A leucine on one of the target's strands, a few residues past a short loop, lay under several side chains of the starting binder. The target was an Ig-like domain-containing protein from Kibdelosporangium aridum, and the binder a 64-residue minibinder. All structures and outcomes here were computed, with each predicted complex judged at its interface, and none was measured.

Target sequence: MPLRATFVTTTAVVLAGMAWAAPARAAAATTDFEVCGQRGCVAHKTAGTITWGPRGSIVGTATDRGPGASNFKFTITTPSGRLIQTIPVTEGTKPVSITVADAMSVTVSVCNVPTSFPCVSETYTP

Starting binder: GYQDVETDDPSYAAVDADGNEVEPSEDGTIFTLPAGDTPVKYTLYKYDADKDEYVFVMEVEPKN

Backbone model:
């Protein structure tokens, strides 16, 4: 009565040494902005960088000097809708730090407070 | 800082850093953070009817 115990050798072929590398990601597209209001760039300005894509951002500063105040407006068009973020500055510099997904355009506006003149605006796209 | 965000319809919700809802304007389209104190982070979501869920739209993080 021949009993052959055939051990199924679990040949774990360890394909050793081959880590699956994640594909390299392309760098996110960026756009620099600088918008000065009607009083000129010394009096009021916002400047920074827009990063586009699913983890996009607007990062920079908004500065007002001298009499009056400024509203810095970021009009953001996204697939979800249109948003306006306002950053009021009376004197000095405030940070601009906005995380926004998949922005299709950003209009940066510098407005006087109180306003008697149109804002100065620039529109940026990827 | 003291910041307003205006939206294009009343389907948005805003949440502060503590997880509390920010009360919108009467028509539901404008969110205003309290003035005069330490700036607070807020996060904006929009209701997506196709997914039946709120989806992230925007976050504002004040910097010191």
């Amino acid at each position: 009565m021949p009993l052959r115990a055939t051990f199924v050798t679990t040949t774990a072929v360890v394909l050793a040494g081959m880590a699956w590398a994640a594909p390299a990601r392309a760098a996110a597209a960026t756009t620099d902005f600088e918008v000065c209001g009607q009083r000129g760039c010394v009096a009021h300005k916002t400047a920074g960088t827009i990063t586009w894509g699913p983890r996009g951002s607007i990062v920079g500063t908004a500065t007002d000097r001298g009499p009056g105040a400024s509203n810095f407006k970021f009009t953001i068009t996204t697939p979800s809708g249109r948003l306006i973020q306002t950053i009021p500055v009376t004197e000095g510099t405030k940070p601009v730090s906005i995380t926004v997904a998949d922005a299709m355009s950003v209009t940066v506006s510098v407005c006087n407070v109180p306003t008697s003149f149109p804002c100065v605006s620039e529109t940026y796209t990827p | 800082g003291y910041q307003d965000v205006e939206t294009d319809d009343p389907s948005y919700a805003a949440v502060d850093a503590d997880g509390n809802e920010v009360e919108p304007s009467e028509d539901g389209t404008i969110f205003t953070l309290p003035a005069g104190d330490t700036p607070v982070k807020y996060t904006l979501y929009k209701y997506d009817a196709d997914k039946d869920e709120y989806v992230f739209v925007m976050e504002v993080e004040p910097k010191n």

That leucine was L83. Residues numbered 76 and up belong to the target below, and lower numbers to the binder. At the start, the binder's first strand and following loop made backbone hydrogen bonds from D4, E6 and D8 to T86, I84 and R82. On the other side, E59 in the fifth strand and nearby E61 paired with T99 and S97. Between these pairings, T7, Y12, L44 and M58 covered L83. Each mutant was built on the running best and compared with it.

Y42L was about as good a predicted binder as the start. The tyrosine, in the fourth strand, had rested against Q85 and hydrogen-bonded to it, while the shorter leucine, with no hydroxyl, made no lasting contact. D4 lost its bond to Q85, T7 and L44 left L83, and V57 reached S80. The tyrosine's contacts therefore seemed dispensable, but the change was not kept.

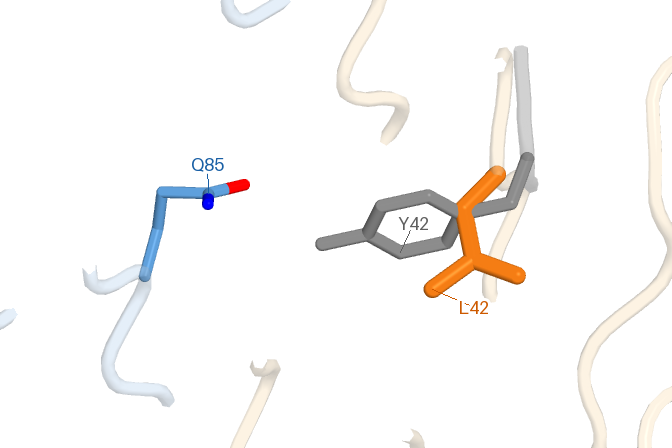
Y42L beside Q85, with the old side chain gray, the new one orange and target residues blue, as in the other close-ups. Dashes in these pictures mark polar contacts in a single prediction; only those that persist from model to model count as bonds in the text.

E6L/D8E/K46M was a far poorer predicted binder, and could not be placed on the target with confidence. E6 had paired with I84, D8 had bonded to the R82 backbone through both its backbone and side chain, and K46 had donated a hydrogen bond to the S80 backbone. Methionine cannot supply that last bond, but with three changes at once the blame could not be assigned.

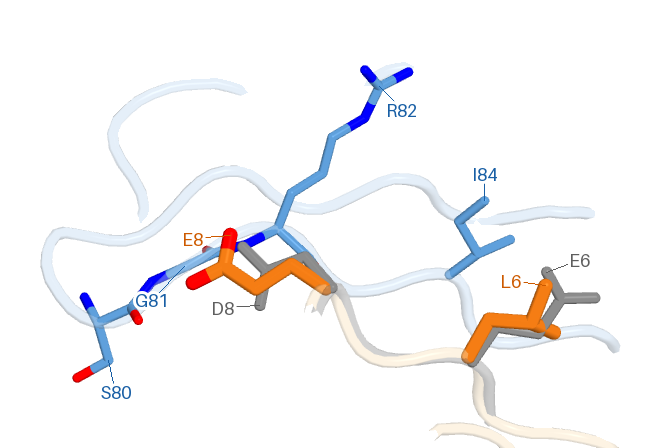
E6L and D8E overlaid on the earlier pose, near S80, G81, R82 and I84.

M58N also gave a much poorer predicted binder, with no reliable docking. The fifth-strand methionine had touched L83, I98 and V100, bridging hydrophobic side chains on both target strands. Asparagine is shorter and polar, so it probably could neither fill that space nor satisfy its amide there.

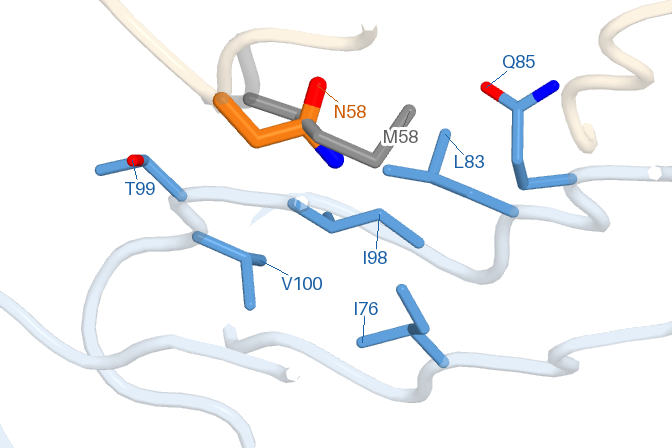
M58N overlaid on the earlier pose, among I76, L83, Q85, I98, T99 and V100.

With T7I, the design became a far poorer predicted binder whose position was uncertain. T7 had leaned on L83 from the end of the first strand. Isoleucine might seem a natural partner for leucine, but its extra bulk may not have fitted between the backbone bonds of E6 and D8, or the threonine hydroxyl may have mattered locally.

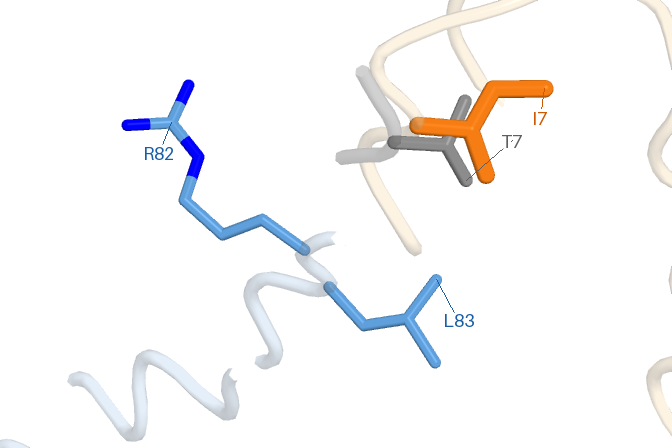
T7I next to R82 and L83.

P10T/S25D/D52K was a better predicted binder and became the running best. None of these positions, two in loops and one in the fifth strand, held a steady target contact before or after. Elsewhere, V5 settled against L83 and Q85 and E61 gained a hydrogen bond to S97, while T7 left L83 and D4 and Y42 lost their bonds to Q85. The benefit was presumably indirect, and no single change could be credited.

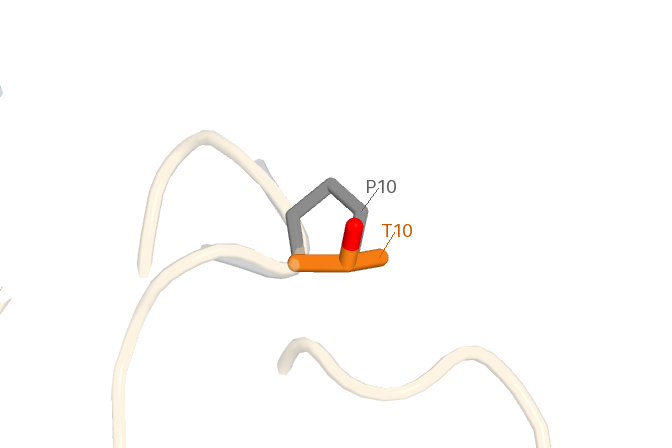
P10T, with no target residue near enough to draw.

A49P turned this into a much poorer predicted binder. Neither alanine nor proline at this loop position engaged the target. T7 returned to L83, but V5 lost L83, E6 stopped resting on I84, and the new E61 bond to S97 disappeared. Proline restricts the backbone and may have distorted the turn leading into the fifth strand, though the contacts did not establish that.

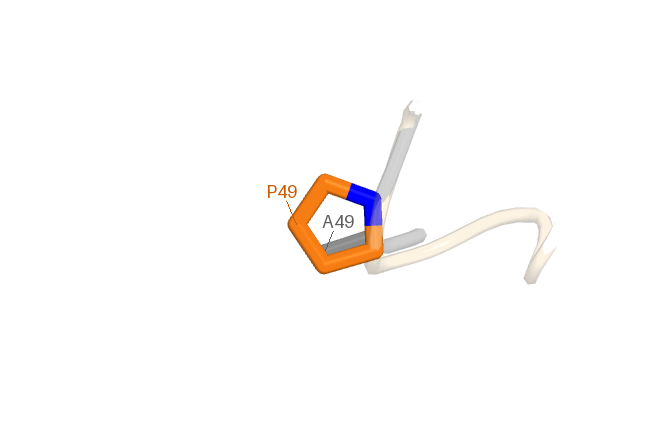
A49P, with no target residue within drawing range.

D8E by itself was a far poorer predicted binder, lacking a dependable bound arrangement. In the running best, D8 lay against G81 and R82 and hydrogen-bonded to the R82 backbone. Glutamate keeps the charge and adds one methylene, which suggested that side-chain length mattered at this end of the pairing.

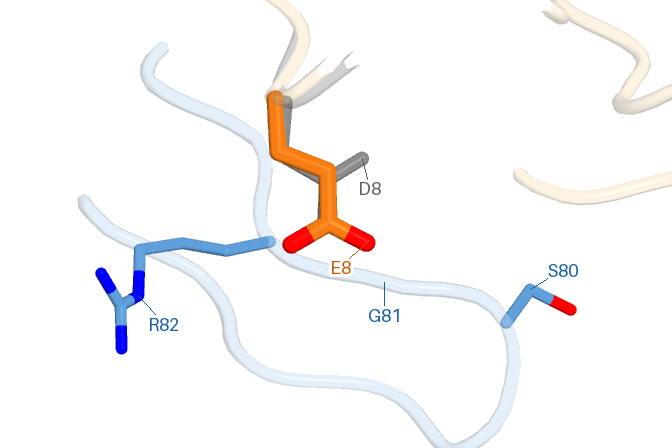
D8E beside S80, G81 and R82.

V57S likewise produced a much poorer predicted binder that could not be confidently docked. V57 had contacted L83 from the fifth strand. Serine offers less nonpolar surface and favors strands less than valine does, so it could have weakened both the cover over L83 and the strand carrying M58.

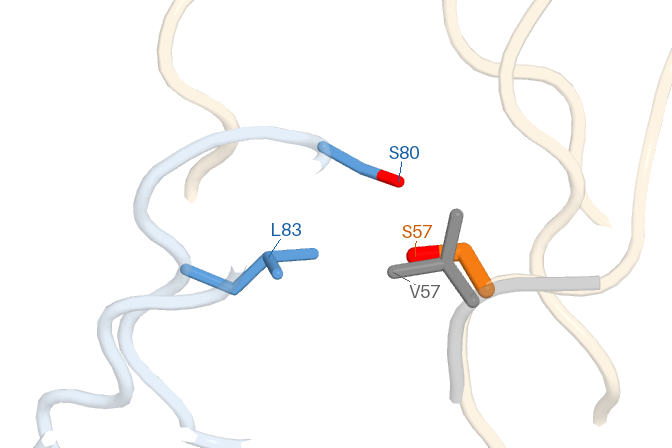
V57S overlaid on the earlier pose, near S80 and L83.

K63T made a far better predicted binder and was carried forward. The lysine, in the C-terminal loop, had by now come to lie against P95, and threonine kept that contact. T7 and L44 moved back onto L83, while E6 stopped leaning on I84, Y12 lost its bond to the S80 backbone, and E61 lost the extra bond to S97. A compact side chain may sit more easily against the proline ring than a long, flexible, charged one, though the contacts only partly explained so large a gain.

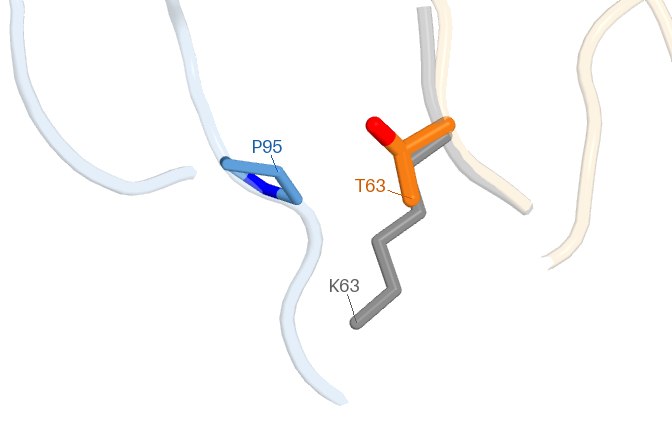
K63T next to P95.

F56N was a far poorer predicted binder than this new running best. The fifth-strand phenylalanine had rested on T99, and asparagine made no lasting contact in its place. L44 and V57 also came off L83, and the backbone bond between E61 and S97 was lost. The ring probably helped seat the whole strand.

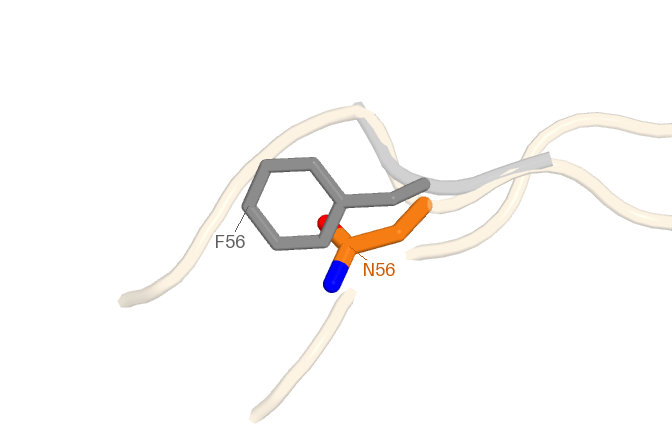
F56N with the old binder overlaid on the new pose and no target residue near enough to draw.

E6V, too, was a much poorer predicted binder, with no trustworthy placement. E6 had been bonded to I84 through its backbone, which valine could in principle do equally well, so the contacts did not explain the result. The glutamate's charge or its unbranched shape near the backbone may have mattered.

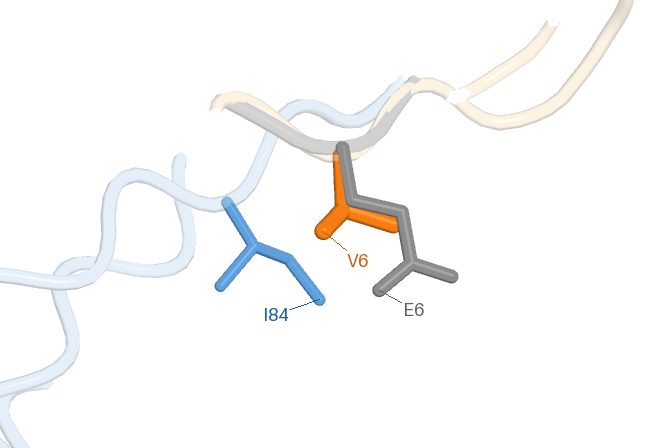
E6V overlaid on the earlier pose, beside I84.

Combining E6D/K46R/V60I gave a far poorer predicted binder and left the complex uncertain. E6 had paired with I84, K46 had touched S80, and V60 had sat against Q85 and I98. Each change was conservative, yet one shortened a side chain and two added bulk at the interface. Any of them could have spoiled a close fit.

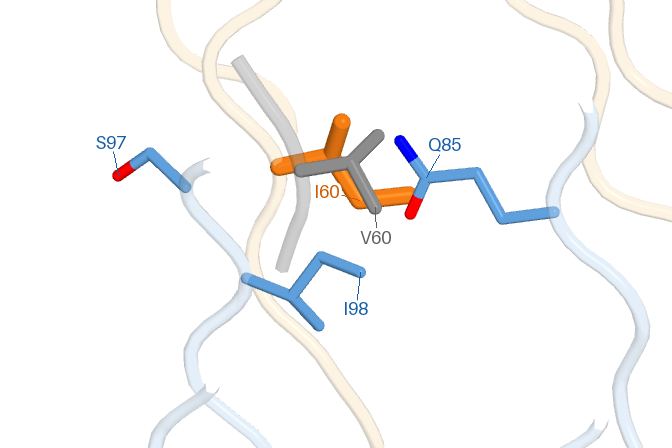
V60I among Q85, S97 and I98.

D8I/E53D/V60L came out a much poorer predicted binder, again without a reliable position. Isoleucine could not reproduce the D8 side-chain bond to the R82 backbone, and leucine put a larger, differently branched group where V60 met Q85 and I98. E53 had made no steady target contact. The earlier D8E result made position 8 a suspect, without excluding the others.

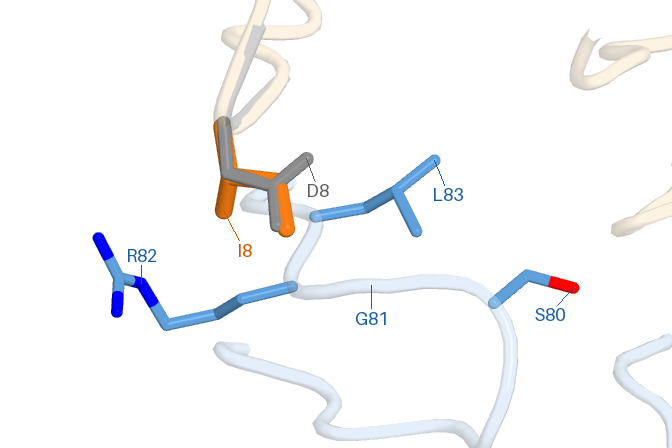
D8I overlaid on the earlier pose, near S80, G81, R82 and L83.

D8E, now on the running best containing T63, was again a far poorer predicted binder. This time a complex was resolved, and glutamate kept the G81 contact and the hydrogen bonds to R82, though it no longer nestled against R82. L44 lost L83 and F56 lost T99, while Y2 reached P88 and Y12 regained its bond to S80. The longer side chain apparently could make the same bonds, but at a cost to the surrounding fit.

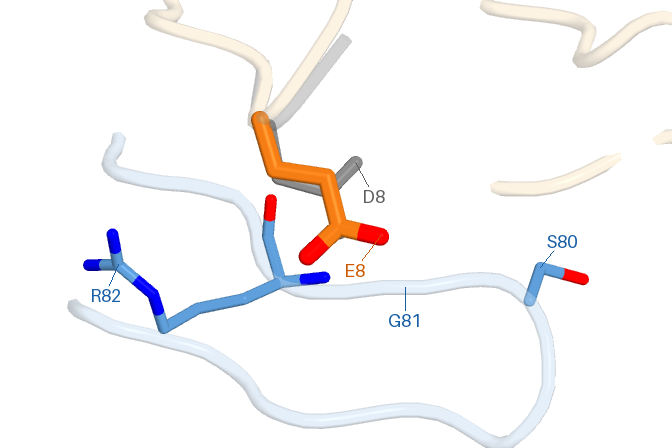
D8E in the T63 background, beside S80, G81 and R82.

T7Q/K46Q/V57I yielded a much poorer predicted binder with no convincing docking. T7 had touched L83, K46 had touched S80, and V57 had reached both. Enlarging positions 7 and 57 may have crowded the leucine, consistent with T7I, but the loss of the K46 charge could not be separated from that.

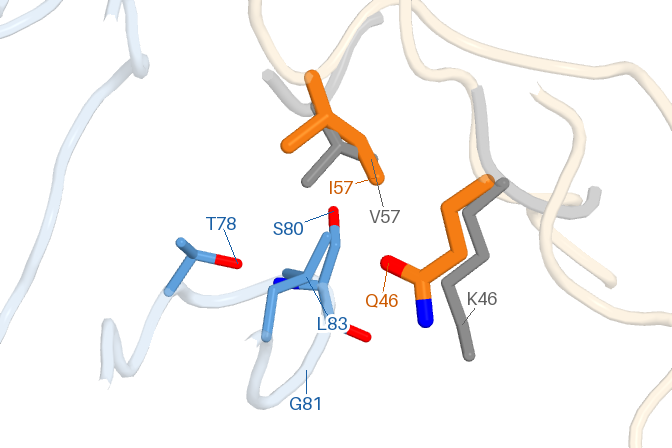
V57I and K46Q overlaid on the earlier pose, near T78, S80, G81 and L83.

For G1M/Y2K/T43S, the result was a far poorer predicted binder whose placement was unresolved. G1 and T43 had no steady target contacts, and Y2 only grazed P88, so the interface offered little explanation. Losing an aromatic ring in the first strand or a branched side chain in the fourth might have unsettled the binder's own fold.

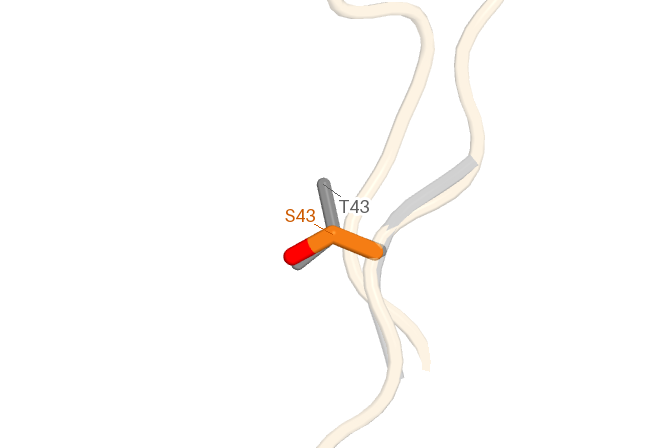
T43S overlaid on the earlier pose, with no target residue close enough to draw.

Q3F/D8E/E59F was a much poorer predicted binder and could not be positioned reliably. Q3 had hydrogen-bonded to Q85 and touched I87, and a phenylalanine side chain cannot make that bond. E59 had paired with T99 through its backbone. Since D8E, at the R82 contact, was very damaging alone, this mutant said little about either phenylalanine.

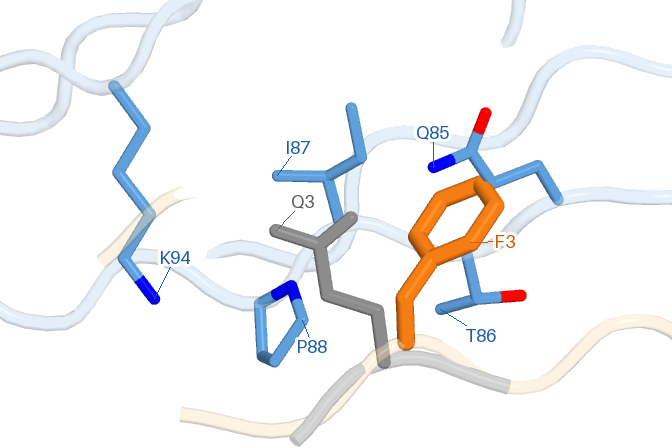
Q3F overlaid on the earlier pose, among Q85, T86, I87, P88 and K94.

The best design overall was P10T/S25D/D52K/K63T, a far better predicted binder than the start, with a confidently modelled interface.

Final binder: GYQDVETDDTSYAAVDADGNEVEPDEDGTIFTLPAGDTPVKYTLYKYDADKKEYVFVMEVEPTN

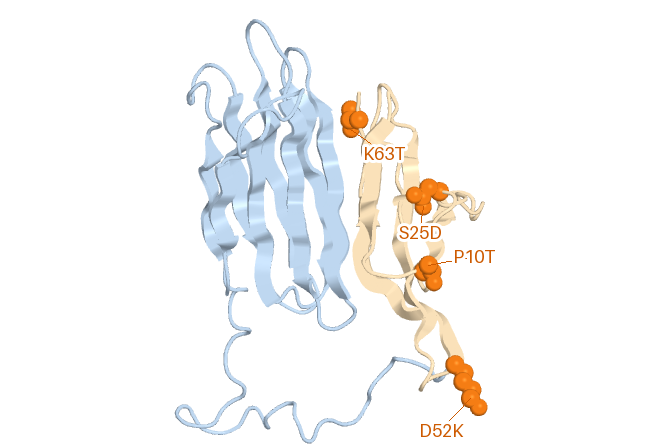
The final complex, with the target pale blue, the binder pale orange and the side chains that differ from the start as orange spheres.

For this target, the predictions favored a binder that paired with two strands at once: D4, E6 and D8 with the target's T86, I84 and R82, and E59 and E61 with its T99 and S97. Between them, T7, Y12, L44, V57 and M58 surrounded L83, with M58 extending to I98 and V100. Q3, V5 and V60 met Q85, and K46 met S80.

Single changes supported a short aspartate at 8, glutamate at 6, a small threonine at 7, an aromatic ring at 56, hydrophobic side chains at 57 and 58, and threonine over lysine at 63, against P95. Position 42 tolerated leucine, while the case for keeping K46 and V60 rested only on combined changes. The predictions argued against small polar replacements at 56 to 58, extra bulk at 7 or 8, valine at 6 and proline at 49, even though that last position never steadily touched the target.